The target is an endonuclease from Caudoviricetes.

Target sequence: MSEQALQTKIMDWLKAHGFYAVKIIACSKAGTADILACSPKGRFVAIEVKYGRNTPSELQKDFINEVERRDGLAFVTWDLQTVIFHLQGEIVPLKAEVRPTDFLL

Starting minibinder sequence: SREERRARIRALGEQMLVFLDSKTAQLPEAERRVARAKFRQAMREVLDESLPEALKALLKALVRILAEFGITLTVEFQDGERVTGSQ

The predicted pose of the binder on its target:
Amino acid sequence: MSEQALQTKIMDWLKAHGFYAVKIIACSKAGTADILACSPKGRFVAIEVKYGRNTPSELQKDFINEVERRDGLAFVTWDLQTVIFHLQGEIVPLKAEVRPTDFLL
Amino acid sequence: SREERRARIRALGEQMLVFLDSKTAQLPEAERRVARAKFRQAMREVLDESLPEALKALLKALVRILAEFGITLTVEFQDGERVTGSQ
Repeated sequence: MSEQALQTKIMDWLKAHGFYAVKIIACSKAGTADILACSPKGRFVAIEVKYGRNTPSELQKDFINEVERRDGLAFVTWDLQTVIFHLQGEIVPLKAEVRPTDFLL
Repeated sequence: SREERRARIRALGEQMLVFLDSKTAQLPEAERRVARAKFRQAMREVLDESLPEALKALLKALVRILAEFGITLTVEFQDGERVTGSQ
């Protein structure tokens, strides 16, 4: 799977789960993230997509730490499952499944 | 409430300042302070927007501000719009 194919899968998952997400196409300064988003709960999300044996640079690790220190979400991923792991707590249900009165069956 | 939404937008902006700081780290301190001040002004202008609209506007502000210091950033929004800053 190419890096672009993985990025597309991640973007699709984010959109399907209520995130507003954008892609960084190019930057003249070395990367901090490939995808930026706002979660349904209002948190900043920054995702760096990696392939194969690529690992985060020290600059990327510093960026991730600084985002997290301010209660944002930042991480590196090689797959969609890691994205879901980090972001599942930000999802708001897509539809109301149960109302309080529904418990009075 | 309105105040809770405004607080969330301020927090979003502070988190996005980390991105600005990372991209401007090699600039002189005086220029970094100007960049931050311009971004904080943009934050004040979006306090009554929805969170997605605030993020979009702040990303456009990042593109403009970085371009003033010779740093190009191209973002593609969900509707396919691409925004690039260049001097």

All structures here were modelled, so every effect on binding is a prediction and not a measurement.

## Mutant 1: R8->K

R8, in the binder's first helix, only grazed K41 and G42 of the target. With the substitution R8->K, the modelled interface was essentially unchanged. The lysine rested against target K41. Both side chains are long, flexible and positively charged, which probably made them interchangeable at so marginal a contact. The starting design remained the incumbent, the best design so far.

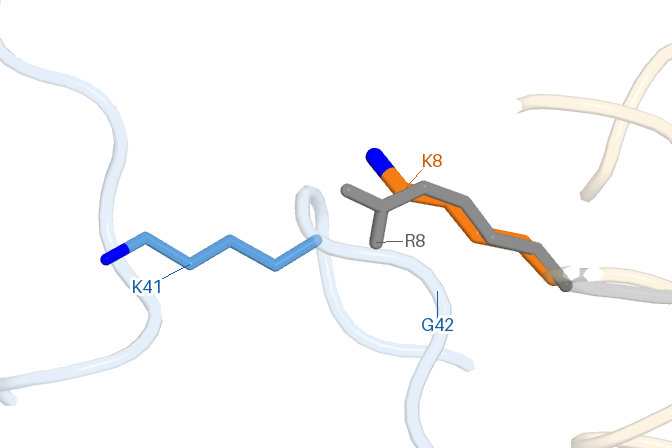
R8->K beside target K41 and G42, with the old side chain in gray, the new one in orange and target residues in blue. The close-ups each come from a single predicted structure, whose polar contacts are dashed; the text goes by what most predictions agree on, which may be fewer bonds.

## Mutant 2: T74->K and F77->L

Both substitutions fell in the binder's first strand. T74 had made backbone hydrogen bonds with target I25 and A26 and leaned on I25, while F77 had touched target Y20 and V22.

The modelled interface improved, and this mutant became the incumbent. K74 kept the backbone pairing and extended its side-chain contact to A26, whereas L77 touched only V22. Elsewhere, binder F19 and K23 lost touch with target T32. Lysine's long hydrocarbon stem may have covered the target strand better than threonine did, but the gain could not be assigned to either substitution alone.

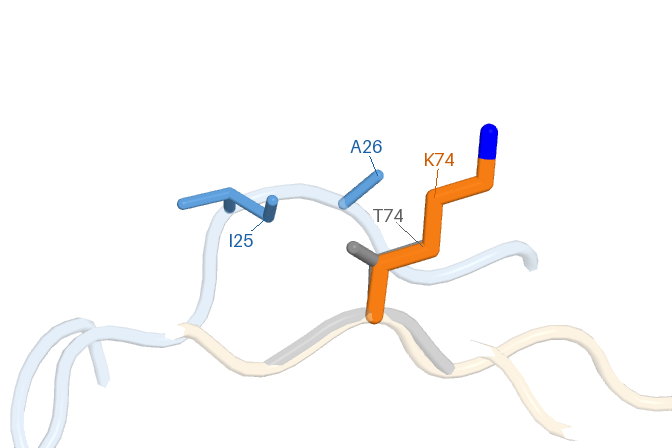
T74->K with target I25 and A26.

## Mutant 3: L12->M

In the binder's first helix, L12 lay against target C38 and F44. Replacing it with methionine made the modelled interface deteriorate. M12 reached the same residues, so its own contacts did not explain the result. Around it, binder Q15 and K23 lost hydrogen bonds to the backbone of target D71 and A30, although R8 and K23 formed others. The substitution was not kept.

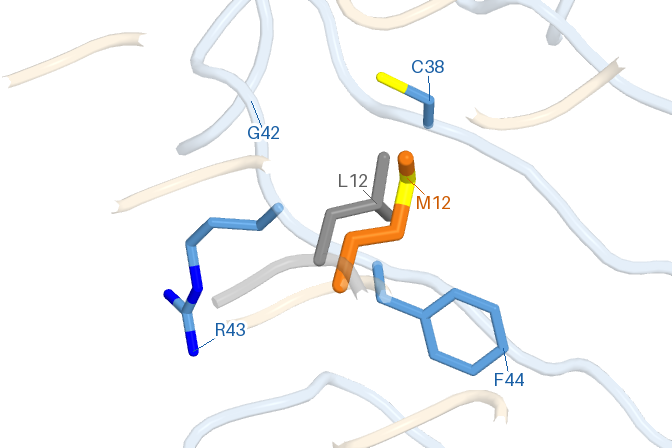
L12->M among target C38, G42, R43 and F44.

## Mutant 4: Q26->L and K74->R

Q26, in a binder loop, had hydrogen-bonded to target K29. K74 had paired with the backbone of target I25 and A26 and lain across both residues.

The modelled interface deteriorated sharply, and the incumbent stood. Leucine has no side-chain hydrogen-bonding groups, and L26 found no lasting partner, while R74 reproduced the lysine's contacts. Binder L12 also lost target C38, and Q15 its bond to target D71. An unpartnered nonpolar side chain or the bulkier arginine could have been responsible, but their effects were not separated.

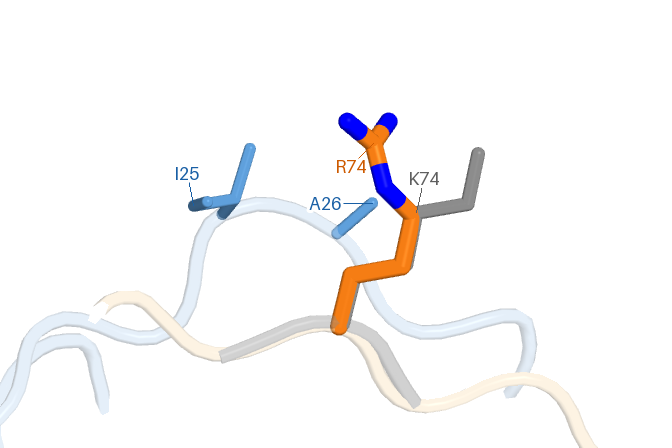
K74->R alongside target I25 and A26.

## Mutant 5: K23->L

Binder K23, in the first helix, touched target C27 and hydrogen-bonded to the backbone of A30. When it became leucine, the modelled interface deteriorated. L23 gave up both interactions and settled against target K29. Binder F19 and Q78 picked up contacts with target T32 and A21, but in this design these apparently did not make up for losing a polar link to the target loop. Lysine was retained.

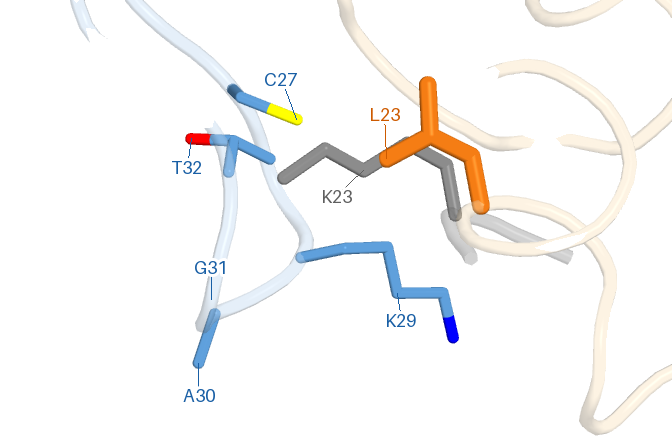
K23->L near target C27 and the loop from K29 to T32.

## Mutant 6: I71->E and L77->V

I71, in the loop before the binder's first strand, had rested on target K29. L77, within that strand, had rested on target V22.

So severely did the modelled interface deteriorate that the binder could no longer be placed reliably, leaving no new contacts to interpret. Glutamate might have paired with K29, but it also put a charge where a nonpolar group had been, and the shorter valine may have fallen short of V22. Either change could have disturbed the strand's docking, and both were discarded.

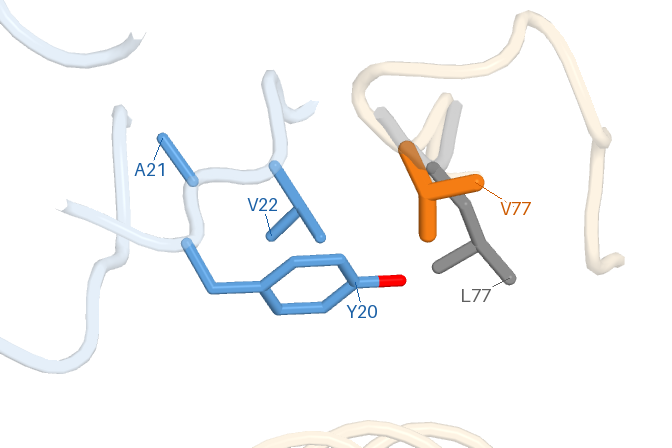
L77->V with target Y20, A21 and V22.

## Mutant 7: F19->R and L55->F

Binder F19, in the first helix, sat among target I24, L36 and F63. L55, in the third helix, touched target Y20, A37 and C38.

Here the modelled interface deteriorated greatly, and the mutant was dropped. R19 formed salt bridges with target D34 and E48 and still touched F63, but it left I24 and L36. F55 added target L36 and F44 to the leucine's contacts. Binder R8 gained a salt bridge to target D71 while approaching the like-charged R43. Burying charged groups carries a cost in lost hydration, so the new salt bridges may not have repaid the removal of a ring from a hydrophobic patch.

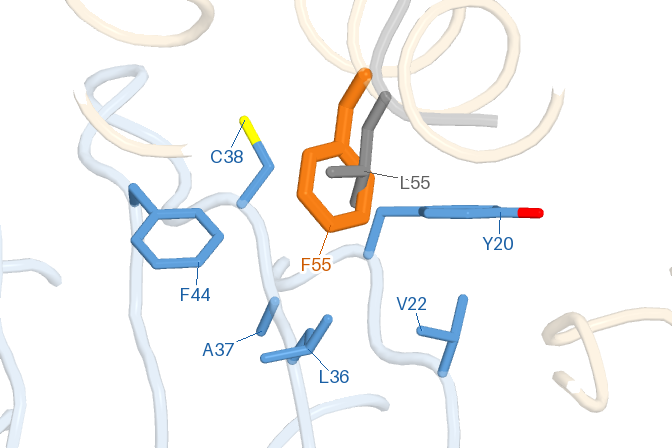
L55->F amid target Y20, V22, L36, A37, C38 and F44.

## Mutant 8: R8->W and K23->R

Both positions lay in the binder's first helix. R8 had skimmed target K41 and G42, and K23 had touched target C27 and bonded to the A30 backbone.

The result was a large deterioration of the modelled interface. W8 met target P100, and R23 hydrogen-bonded to target K29, A30 and T32. Binder L51 and P52 also reached target F103. However, binder L12, Q15 and V18 lost contact with target F44, G72 and F63, respectively. The larger side chains may have shifted the helix, trading central packing for contacts with the target's tail. Neither was carried forward.

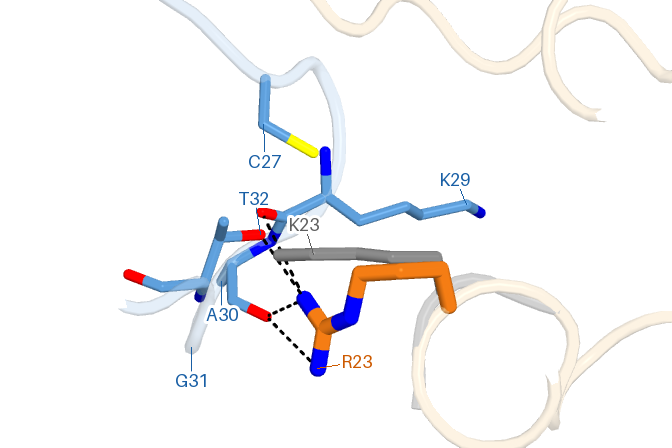
K23->R beside target C27, K29, A30, G31 and T32.

## Mutant 9: L55->F

This time L55, the third-helix residue touching target Y20, A37 and C38, was replaced on its own. The modelled interface improved, making this mutant the new incumbent.

F55 preserved the leucine's contacts and extended to target L36 and F44, while binder Q78 gained target A21. The larger side chain probably filled this hydrophobic surface more completely. The result also pointed to F19->R as the damaging substitution in mutant 7, where it had masked a useful partner.

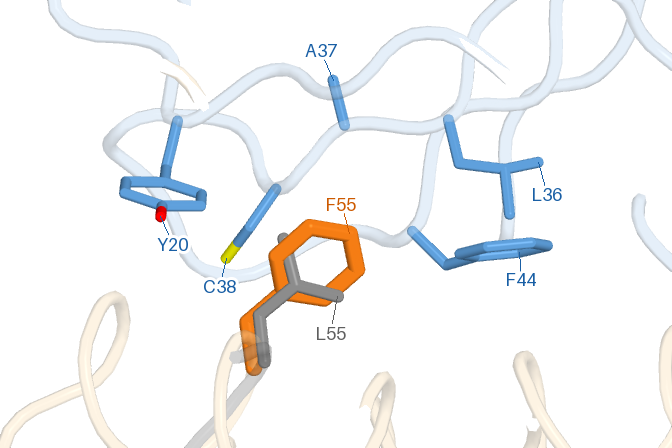
L55->F against target Y20, L36, A37, C38 and F44.

## Mutant 10: F55->Q and E76->P

Binder F55 had covered target Y20, L36, A37, C38 and F44. E76, in the first strand, had made backbone hydrogen bonds with target K23 and touched I25.

The modelled interface deteriorated drastically, and no dependable binding arrangement emerged. Glutamine brought a polar amide to a hydrophobic site, and proline lacks the backbone NH used in strand pairing. Each was a plausible cause, and the incumbent was kept.

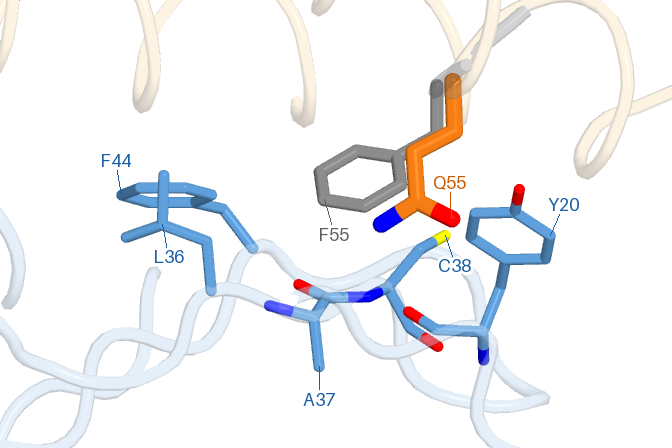
F55->Q, with the mutant laid onto the earlier design's pose, near target Y20, L36, A37, C38 and F44.

## Mutant 11: L12->M

Binder L12 still touched target C38 and F44 when methionine was tried again, now alongside F55. The modelled interface neither improved nor deteriorated appreciably. M12 held both contacts and added target G42, while binder Q78 lost target A21. Since F55 also touched C38 and F44, it may have made this region more forgiving than in mutant 3. With no gain, leucine stayed.

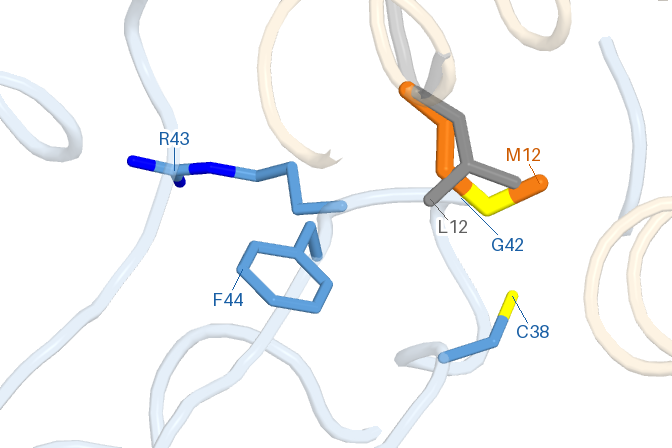
L12->M with target C38, G42, R43 and F44.

## Mutant 12: K23->L

In the current incumbent, binder K23 lay along target C27 and K29 and hydrogen-bonded to T32. On this background, leucine left the modelled interface about the same.

L23 maintained contact with C27 and K29 without the hydrogen bond. Binder F19 gained target F44, and Q26 lost its bond to K29. Unlike in mutant 5, the leucine kept hold of C27, which may explain why it was tolerated. The incumbent did not change.

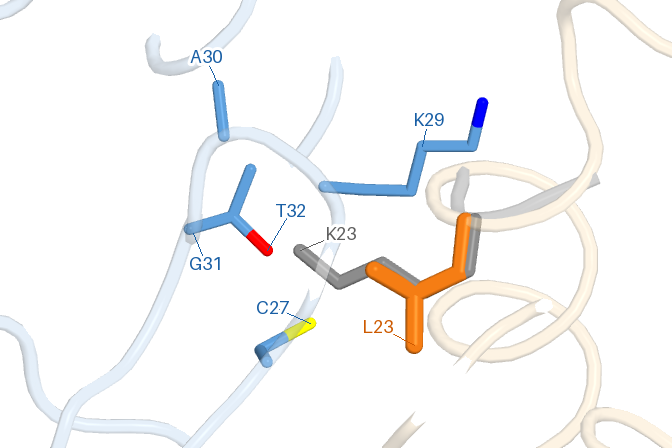
K23->L next to target C27 and loop residues K29 to T32.

## Mutant 13: L51->A and L77->F

L51, in the binder's third helix, had touched target G42, and L77, in the first strand, had touched target V22. After both substitutions the modelled interface held steady, and neither was adopted.

A51 only brushed target C38 and G42, while F77 regained Y20 alongside V22. Binder V75 moved from target I24 to V22, and L12 lost target C38. Either both positions were permissive or a loss at one offset a gain at the other.

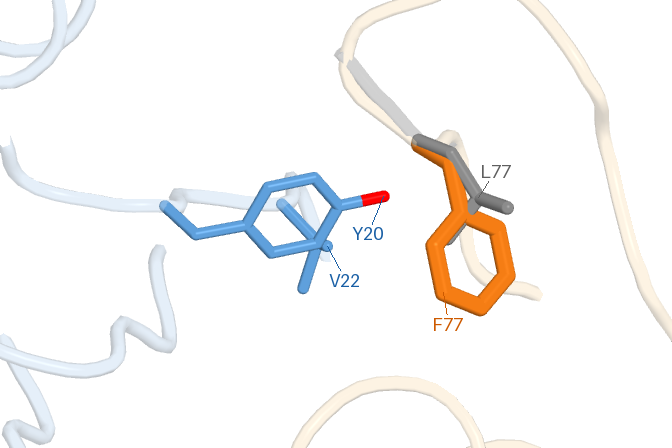
L77->F by target Y20 and V22.

## Mutant 14: L12->S

Serine replaced the first-helix leucine that lay against target C38 and F44. The modelled interface deteriorated steeply, so L12 was kept.

S12 hydrogen-bonded to the backbone of target G42 but reached neither C38 nor F44, and binder Q15 no longer lay against target R70. Methionine had been tolerated on this same background, suggesting that the site needed nonpolar bulk for which a hydrogen bond could not substitute.

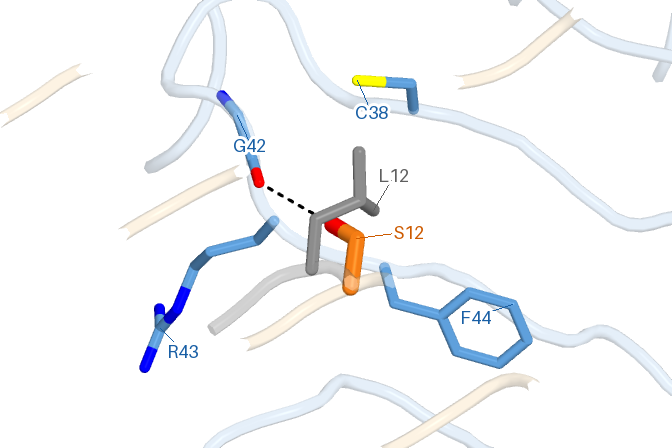
L12->S near target C38, G42, R43 and F44.

## Mutant 15: I71->N

The binder's loop residue I71 leaned on target K29. Changing it to asparagine had little effect on the modelled interface, and the incumbent stood. N71 still touched K29, although binder Q26 lost its hydrogen bond to that residue and Q78 lost target A21. This position apparently did not require a hydrophobic side chain. As in mutant 12, the Q26 bond also seemed dispensable, so its loss alone was unlikely to explain mutant 4.

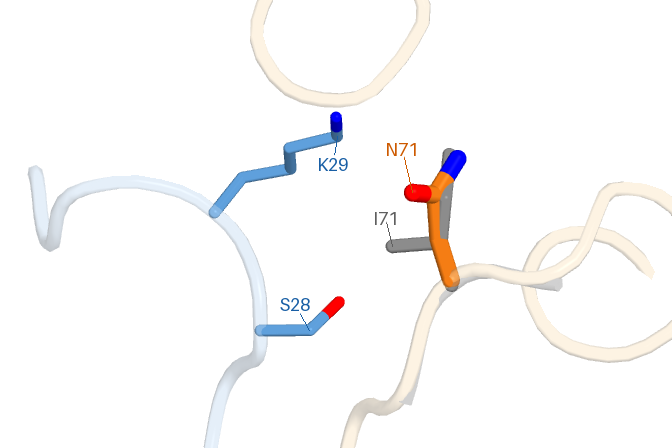
I71->N beside target S28 and K29.

## Mutant 16: K74->E and V75->F

In the binder's first strand, K74 had paired with the backbone of target I25 and A26 and touched A26, while V75 had touched target I24.

The modelled interface came out much as before, and the substitutions were not kept. E74 preserved the pairing and touched both I25 and A26. F75 spread across target V22, I24 and L36, but binder L77 lost V22, so the ring may simply have taken over a neighbour's role. Tolerance of the charge reversal suggested that position 74 did not depend on being positive.

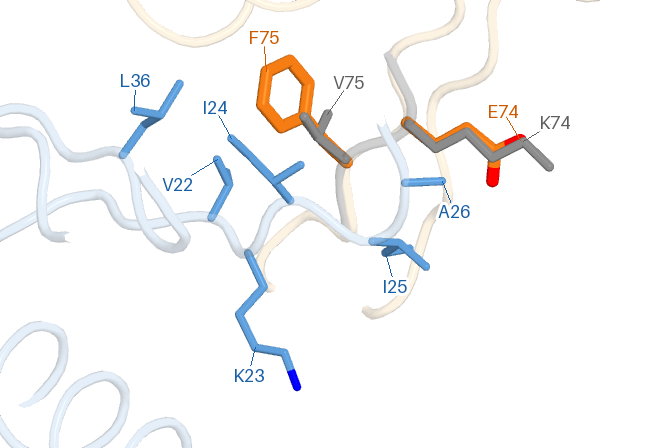
K74->E and V75->F along target V22 to A26 and L36.

## Mutant 17: F55->M and E76->D

F55, in the binder's third helix, had spanned target Y20, L36, A37, C38 and F44. E76 had paired with the backbone of target K23 and touched I25.

No clear change in the modelled interface followed, and the incumbent was retained. M55 and D76 reproduced their predecessors' contacts. Binder R8 and L51 gained contacts around target K41, G42 and C38, while R82 lost target I25. Position 55 therefore seemed to need nonpolar reach more than aromaticity, and aspartate, unlike proline, left the backbone free to pair.

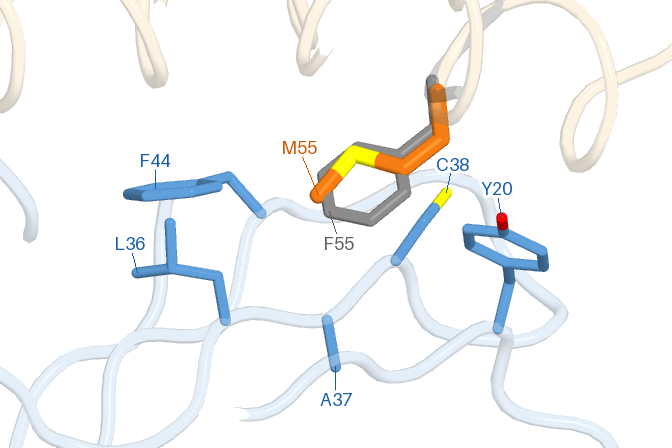
F55->M among target Y20, L36, A37, C38 and F44.

## The final design and the target's preferences

The best design overall was mutant 9, which carried L55->F, T74->K and F77->L. Its modelled interface was better than that of the starting design and was predicted with confidence.

Final sequence: SREERRARIRALGEQMLVFLDSKTAQLPEAERRVARAKFRQAMREVLDESLPEAFKALLKALVRILAEFGITLKVELQDGERVTGSQ

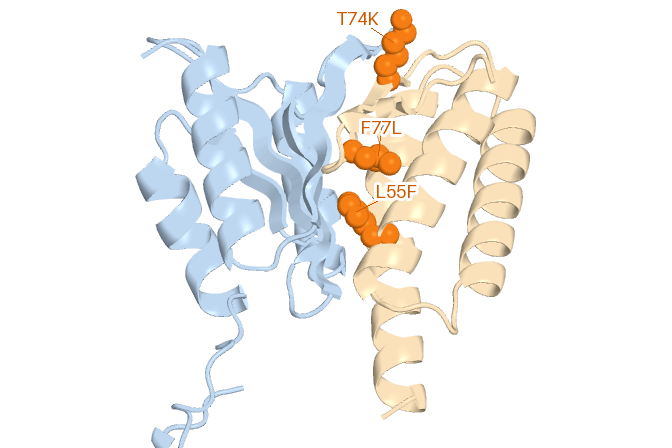
The final complex, with the target in pale blue, the binder in pale orange and side chains that differ from the start as orange spheres.

The predictions favored a binder that combined hydrophobic packing with strand pairing. Binder position 12 did best with leucine against target C38 and F44, position 19 with phenylalanine among target I24, L36 and F63, and position 55 with phenylalanine or methionine reaching from target Y20 to L36 and F44. Binder Q15 and V18 engaged the region around target R70, although neither was varied.

Binder positions 72, 74 and 76 bonded through their backbones to the target stretch from K23 to S28. Position 74 accepted either charge, position 76 either acidic residue, and positions 75 and 77 aliphatic or aromatic side chains, though all were tested in paired substitutions. Lysine was the safest choice at position 23, while positions 8 and 71 tolerated lysine and asparagine, respectively.

The predictions argued against small polar or charged residues at the hydrophobic anchors, even when they formed new hydrogen bonds or salt bridges. Less certainly, they also disfavored proline in the pairing strand and enlarging positions 8 and 23 together.